# Substitutions in a minibinder against a Microbacteriaceae Nudix hydrolase domain-containing protein

The target is a Nudix hydrolase domain-containing protein from Microbacteriaceae.

Target sequence: MPAIRNIAVGLPVKQGHVLALSGTDRSRGLDFLRAIGGGIEFGERAEEALHREFHEELDVTLQAVELLGVRDNIFTYEGVPGHEIAHIYAVRSIELDAVPLDAELHVLDEGSPVRWVPIAEVRDGRRPLFPDGATEFLLDLDAS

Starting binder: SRLLVAYLRDSDEGEPPVKAAIRREDGGHKLDFDVRPPASEAQRRRAYSAFEEMRDVFREAGDDEAVREIEEAMRELAQ

Nothing here was measured in a lab: the structures are computed, and each effect is judged by how a prediction model scores the interface.

## 1. F58→L/A61→V

With F58→L/A61→V, predicted affinity falls sharply, and the starting design is kept. In the binder's first helix, F58 rests against target I94 and A98, and A61 against I94. The variant cannot be placed reliably on the target. Leucine may underfill the space of the ring, or β-branched valine may suit the helix poorly.

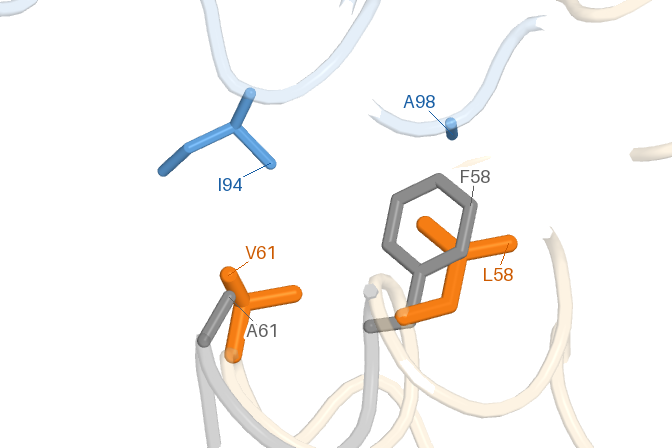
F58→L/A61→V beside target I94 and A98, with old side chains in gray, new ones in orange and target residues in blue. Only one of the repeated predictions is pictured each time, with dashes for its possible hydrogen bonds; the text follows the consensus of the predictions, so the two can differ.

## 2. I22→N/F58→V

I22→N/F58→V underperforms the starting design in silico by a wide margin. Binder I22, in the second strand, only grazes target E95 and A98. No dependable complex is modelled. Shrinking F58 again suggests that the hydrophobic patch at target I94 and A98 needs bulk, although polar asparagine could also unsettle the binder's fold.

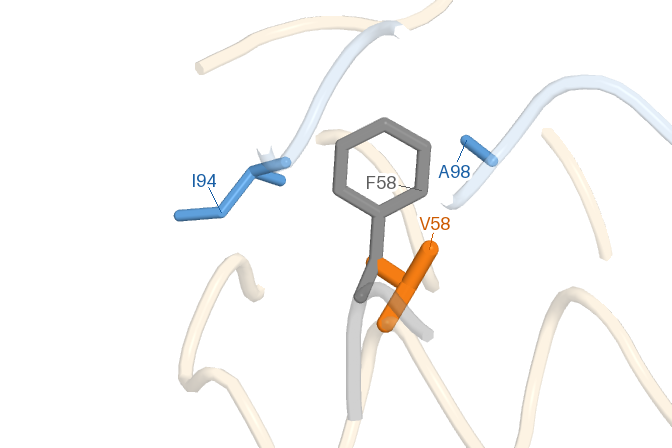
F58→V near target I94 and A98, with the variant laid onto the earlier design's pose.

## 3. L3→F/E53→W/A61→P

The predicted effect of L3→F/E53→W/A61→P is strongly negative. Binder L3, in the first strand, has no persistent target contact, whereas helical E53 forms a salt bridge with target K14 and lies against P100. The variant's placement is uncertain. Tryptophan cannot keep the charge pair, and proline may break the helix beside target I94.

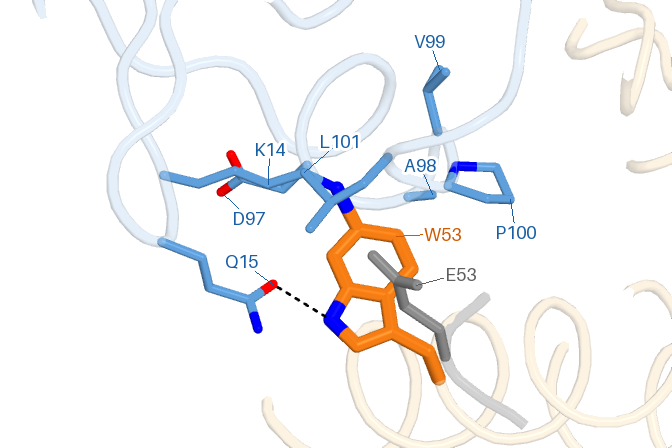
E53→W among target K14, Q15 and residues D97 to L101.

## 4. R46→M/E53→L

The R46→M/E53→L variant is expected to be a much weaker binder. Both substitutions remove a charge from the first helix, where R46 pairs with target D102 and E53 with target K14. The model no longer settles on a binding mode, plausibly because nonpolar side chains can replace neither salt bridge.

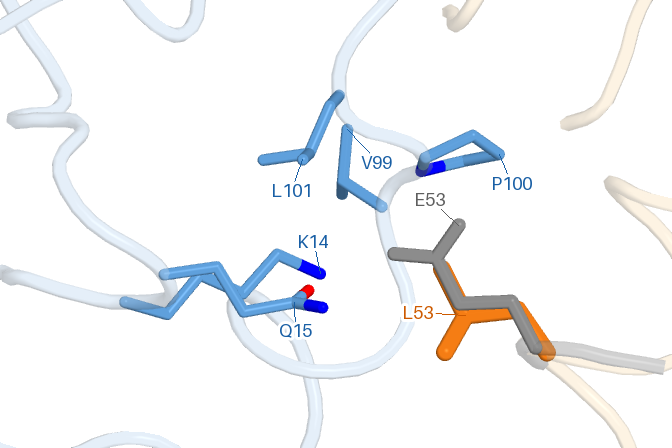
E53→L near target K14, Q15, V99, P100 and L101.

## 5. S1→D/Y7→F/E53→I

S1→D/Y7→F/E53→I is inferior by the score. In the first strand, F7 meets target P100, where tyrosine only brushed D102 and A103, and binder L4 gains contact with target H106. However, I53 loses both target K14 and P100, and the N-terminal D1 puts a negative charge near target D59. These electrostatic costs probably outweigh the added packing.

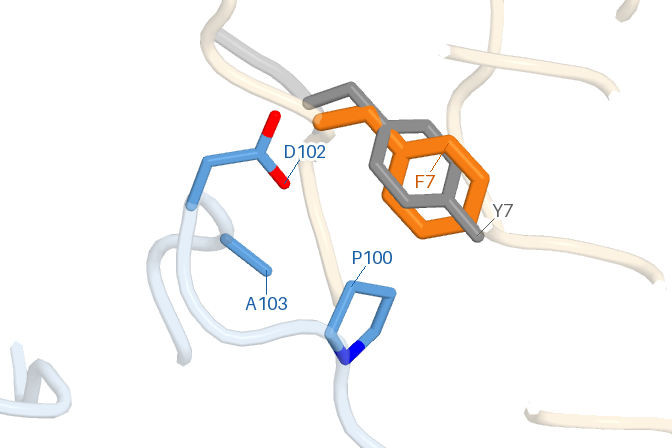
Y7→F beside target P100, D102 and A103.

## 6. R2→F/H29→K

Predicted affinity falls with R2→F/H29→K. Near the binder's N-terminus, F2 keeps arginine's contact with target L108 but loses the backbone hydrogen bond to D59. In the third strand, K29 adds a salt bridge to the contact that histidine made with target E95. Meanwhile, binder R24 stops packing against target T61 and E95, so the new charge pair may come at the expense of an established arrangement.

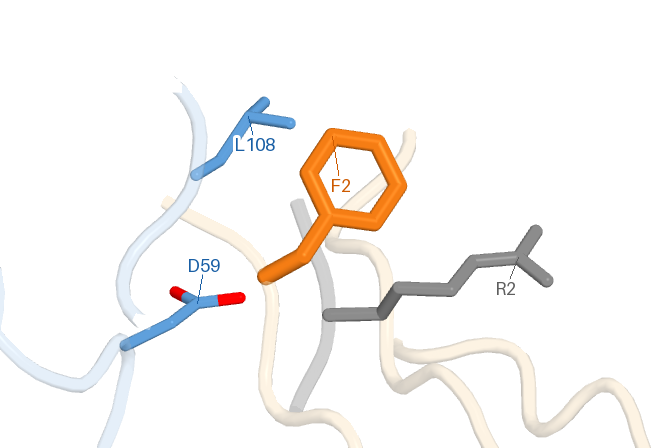
R2→F with target D59 and L108.

## 7. R24→S/A50→V

R24→S/A50→V underperforms in silico. From the second strand, R24 forms salt bridges with target D59 and E95. Serine instead hydrogen-bonds to target T61 and E95 and pairs backbones with D59. Binder I22, R23 and H29 gain contacts, but R2 loses its bond to D59. Helical V50 meets target P100 as alanine did. Neutral hydrogen bonds seem a poor exchange for a cation at this acidic patch.

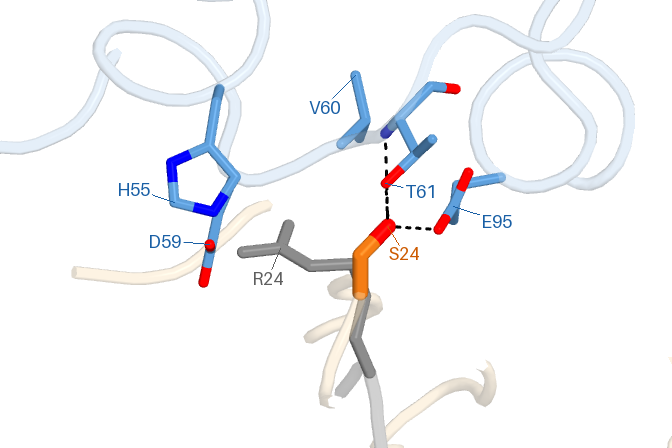
R24→S among target H55, D59, V60, T61 and E95.

## 8. L8→M/E53→Y

The predicted effect of L8→M/E53→Y is negative, and the variant has no trustworthy placement. Binder L8, in the loop after the first strand, only skims target D102. Tyrosine at 53 gives up the salt bridge to target K14. Every uncharged replacement of E53 so far has fared worse, which points to the carboxylate, although none comes alone.

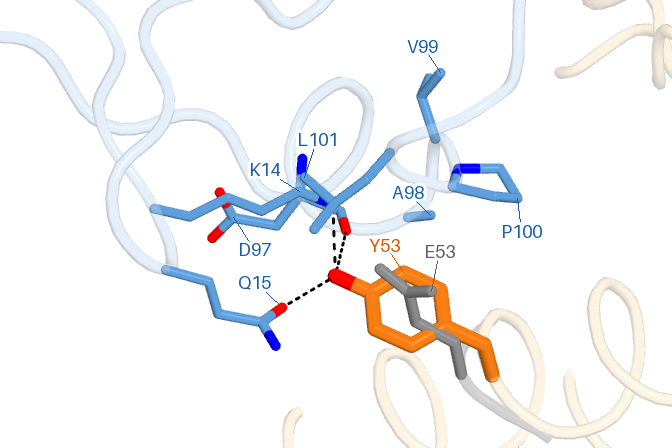
E53→Y among target K14, Q15 and residues D97 to L101.

## 9. L4→I/R24→W

L4→I/R24→W is expected to give a weaker binder, so the starting design remains the best design so far. In the first strand, I4 stays at the fringe of target L105, like leucine, and also brushes H106. W24 keeps only a faint contact with target E95, losing both salt bridges and the hydrogen bond to the D59 backbone. Bulk apparently cannot stand in for arginine's charge.

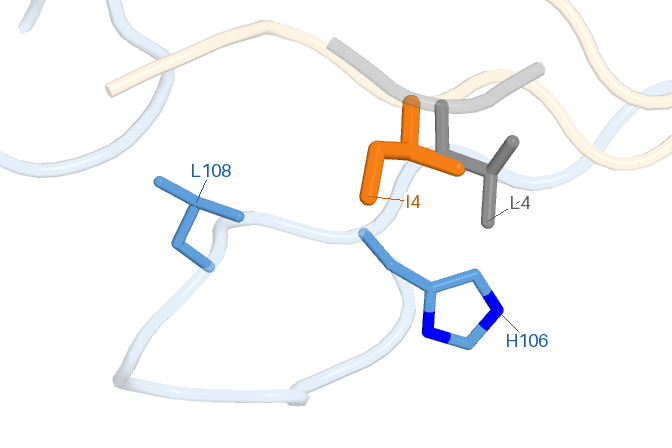
L4→I near target H106 and L108.

## 10. A6→H/I22→Q/M54→I

A6→H/I22→Q/M54→I is far inferior by the score, with no reliable complex. Binder A6 and I22, both in strands, make only glancing contacts, A6 with target A103 and E104. Helical M54 lies against target P100. Shorter, branched isoleucine may fit there less well, or glutamine may disturb the binder's own packing; the cause cannot be separated.

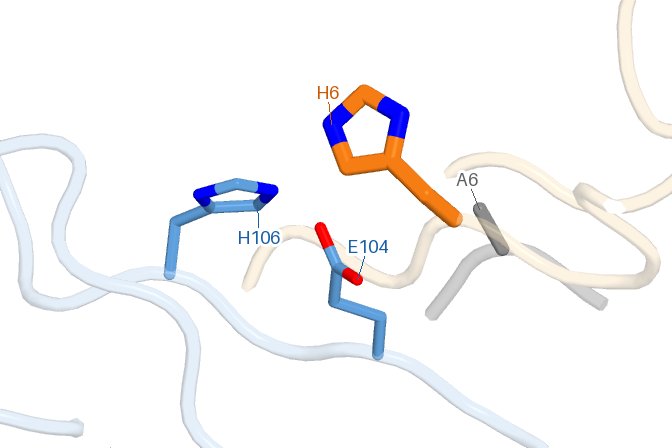
A6→H near target E104 and H106.

## 11. R2→A/V5→I/A6→R

With R2→A/V5→I/A6→R, predicted affinity rises, and this variant becomes the best design so far. I5 packs against target V99 and L105, where valine only grazed E104 and L105. R6 forms a backbone hydrogen bond with target E104, as in β-strand pairing. A2 gives up target L108 but keeps the backbone bond to D59.

Binder L3 and L4 also gain contacts, with target E95 and H106 respectively, while R24 packs less against D59 and A61 less against I94. The first strand seems to seat more closely along the target's strand, though no single substitution can be credited.

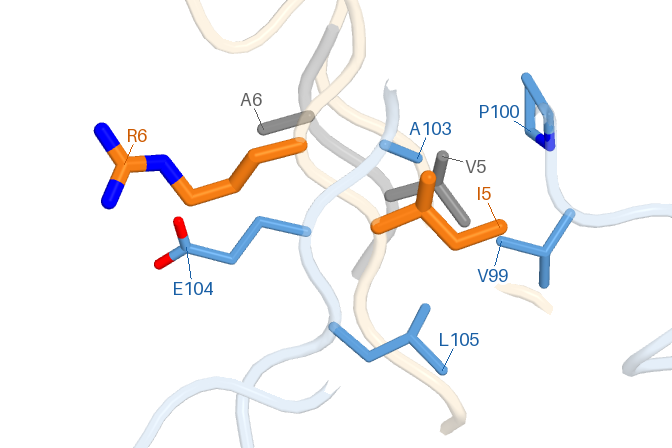
V5→I/A6→R alongside target V99, P100, A103, E104 and L105.

## 12. S1→K/A2→V/V57→M

S1→K/A2→V/V57→M greatly underperforms the step 11 design in silico. In that design, binder S1 and the A2 backbone hydrogen-bond to target D59, and helical V57 sits against target D97 and A98. The variant's position is unresolved. Lysine removes the serine hydroxyl, and methionine may be too long for a site that compact valine fills.

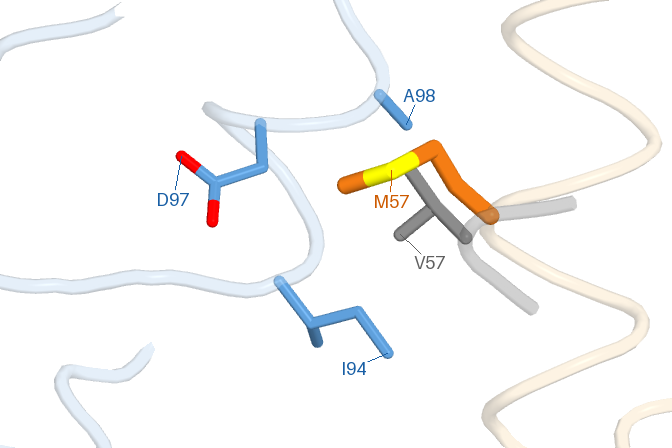
V57→M near target I94, D97 and A98.

## 13. R9→Q/I22→V

Predicted affinity falls steeply with R9→Q/I22→V. Binder R9, in the loop after the first strand, pairs its backbone with target D102 and lies against R115 despite their like charges. Neither Q9 nor V22 holds a lasting target contact. Binder A61 regains target I94, but L3 loses E95. Any relief from repulsion appears too small to offset the loop's lost grip.

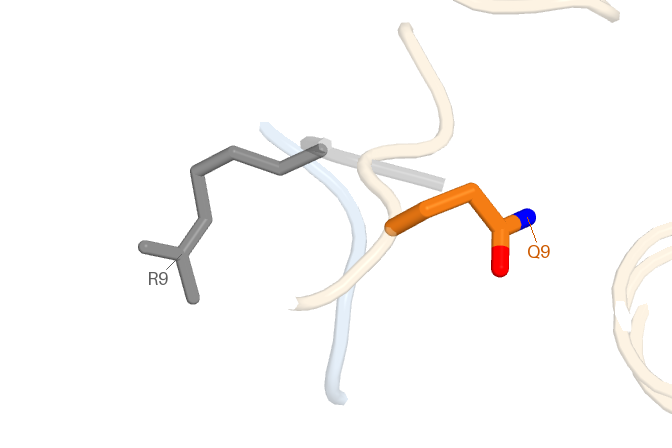
R9→Q, with the old binder laid onto the new pose and no target residue close enough to be drawn.

## 14. V57→K/A61→N

The predicted effect of V57→K/A61→N is strongly negative, and no credible binding mode emerges. Both sites are in the first helix, with V57 against target D97 and A98 and A61 at the edge of I94. Lysine could in principle pair with D97, but the result suggests that this face prefers compact nonpolar packing at 57. Asparagine may also contribute.

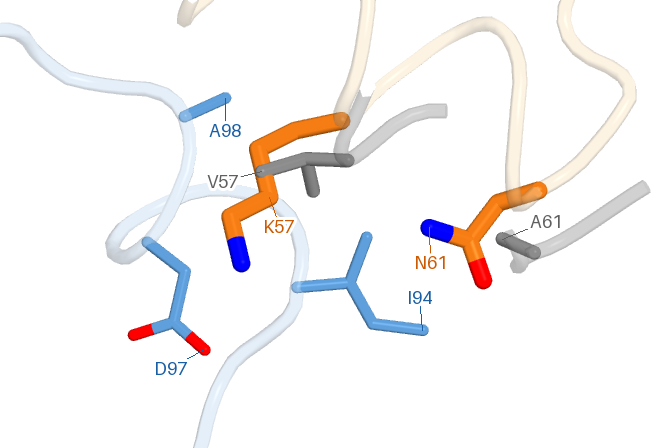
V57→K/A61→N facing target I94, D97 and A98.

## 15. L3→Y/H29→R/M54→F

L3→Y/H29→R/M54→F is expected to be a far weaker binder than the step 11 design, and its placement is uncertain. Binder L3 now nestles among target L58, V60, E95 and L105, H29 hydrogen-bonds to E95, and M54 brushes A98. All three replacements are larger, so crowding is plausible, particularly for tyrosine in the mostly aliphatic site around L3.

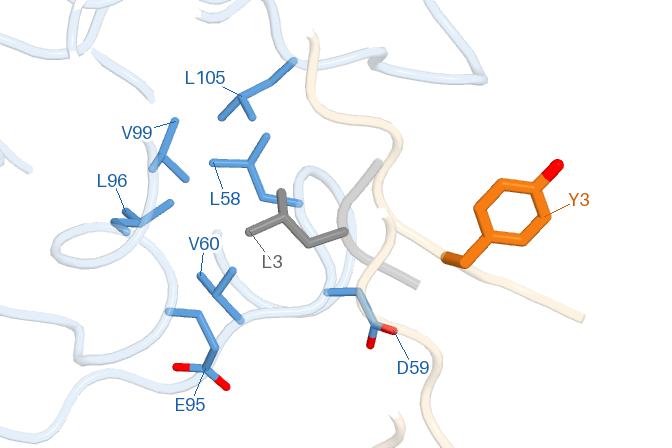
L3→Y among target L58, V60, E95, L105 and their neighbors, with the variant laid onto the earlier design's pose.

## 16. A61→N/E65→I

A61→N/E65→I is superior by the score, and both substitutions are carried forward. N61 reaches target I94 more fully than alanine does. Position 65, in the second helix, has no regular target contact before or after, so any effect there is presumably indirect. Binder R24 shifts its packing from target E95 to D59. The presence of N61 here makes V57→K the likelier cause of the step 14 result.

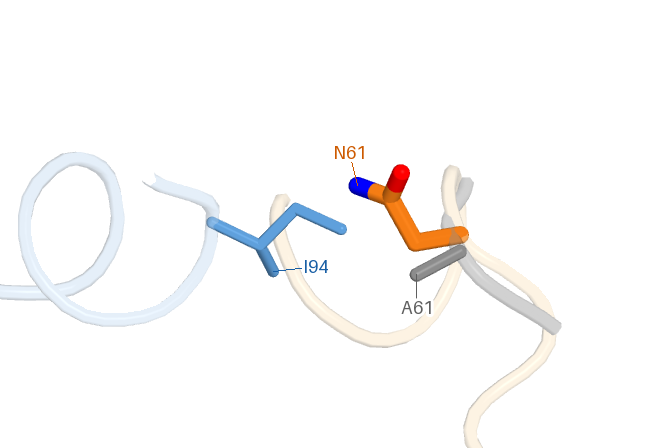
A61→N beside target I94.

## 17. L8→P/E69→R

L8→P/E69→R outperforms the step 16 design in silico and becomes the best design so far. P8 sits against target D102, which leucine only skimmed. The backbone bond between binder R9 and D102 firms up, and R24 recovers its packing against target E95. Proline may hold the loop in a shape suited to D102. Position 69, in the second helix, stays clear of the target, but an indirect contribution cannot be excluded.

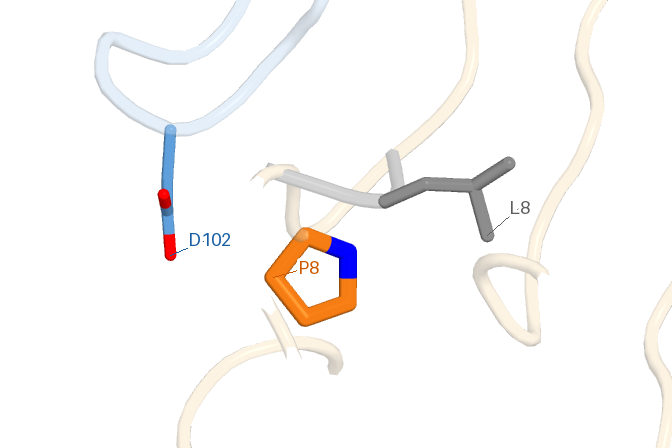
L8→P beside target D102.

## 18. R6→A/R9→P

With R6→A/R9→P, predicted affinity falls well below that of the step 17 design. A6 keeps the backbone bond to target E104 but loses arginine's hydrogen bond and packing with H106. R9 hydrogen-bonds to the backbone of target L101, D102 and A103; proline, which has no hydrogen to donate, merely rests against D102. Binder Y7 gains a bond to D102, while S1 loses target D59 and M54 loses P100. Dismantling this polar network probably explains the drop.

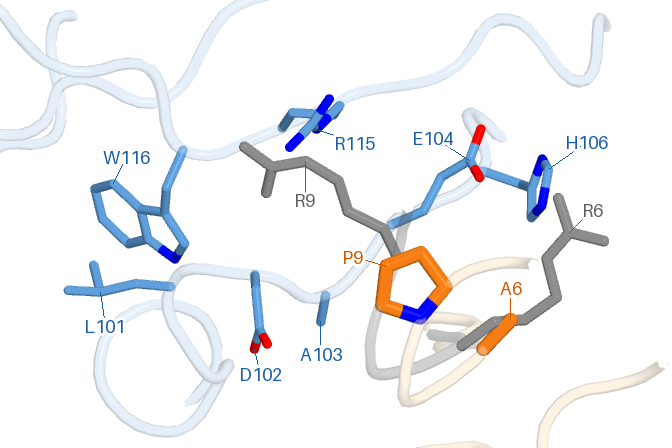
R6→A/R9→P near target residues L101 to E104, H106, R115 and W116.

## 19. I5→F/R6→L/R24→A

I5→F/R6→L/R24→A is far inferior by the score and is not retained. F5 keeps target L105 but trades V99 for A103, and L6 keeps the E104 backbone bond but loses H106. A24 pairs backbones with target D59 and touches V60, giving up the D59 salt bridge and the H55 hydrogen bond.

Binder R9 gains a salt bridge to target E104, and I22 and R23 add contacts. However, S1 and A2 release target D59, and L3 leaves V60, suggesting that the N-terminal end of the interface loosens.

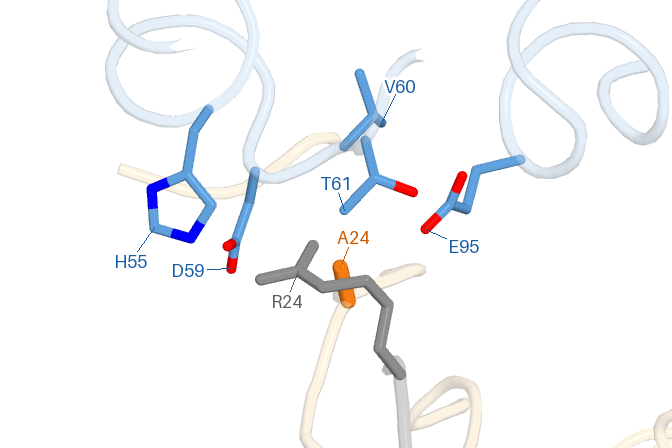
R24→A among target H55, D59, V60, T61 and E95.

## Final design and what the predictions favor

The best design overall comes from step 17 and carries R2→A/V5→I/A6→R/L8→P/A61→N/E65→I/E69→R. Its interface is modelled with confidence, and it is expected to be a much stronger binder than the starting design.

Final binder: SALLIRYPRDSDEGEPPVKAAIRREDGGHKLDFDVRPPASEAQRRRAYSAFEEMRDVFRENGDDIAVRRIEEAMRELAQ

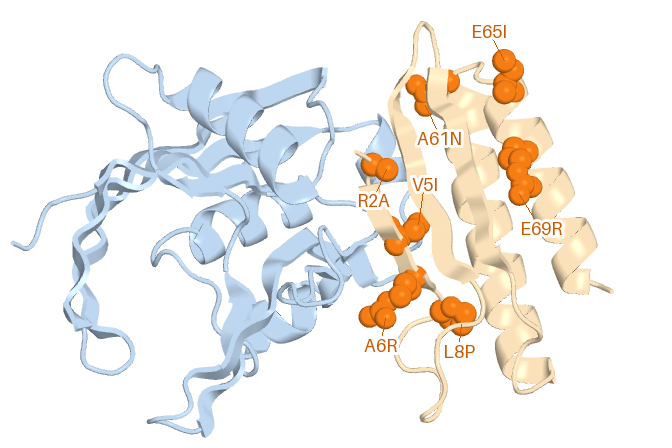
The whole final complex, with the target in pale blue, the binder in pale orange and side chains that differ from the start as orange spheres.

The predictions favor a binder strand paired with target E104 to H106 through the backbones of positions 4 and 6. Aliphatic L3 and I5 cover target L58, V60, V99 and L105, and R6 adds a hydrogen bond to H106. Beyond the strand, P8 and R9 hold the target loop around D102.

Along the first helix, the favored side chains are nonpolar A50, M54, V57 and F58, which together meet target I94, D97, A98 and P100, with N61 also against I94. Polar anchors surround these surfaces: binder S1, the A2 backbone and R24 at target D59, H29 at E95, R46 at D102, and E53 at K14.

The predictions disfavor uncharged residues at 24 and 53, replacement of R9 or I22, smaller side chains at 58, longer ones at 57, and aromatic rings at 3 or 5. Because every step combines substitutions, these preferences are inferred from patterns across variants, and none is established for a position alone.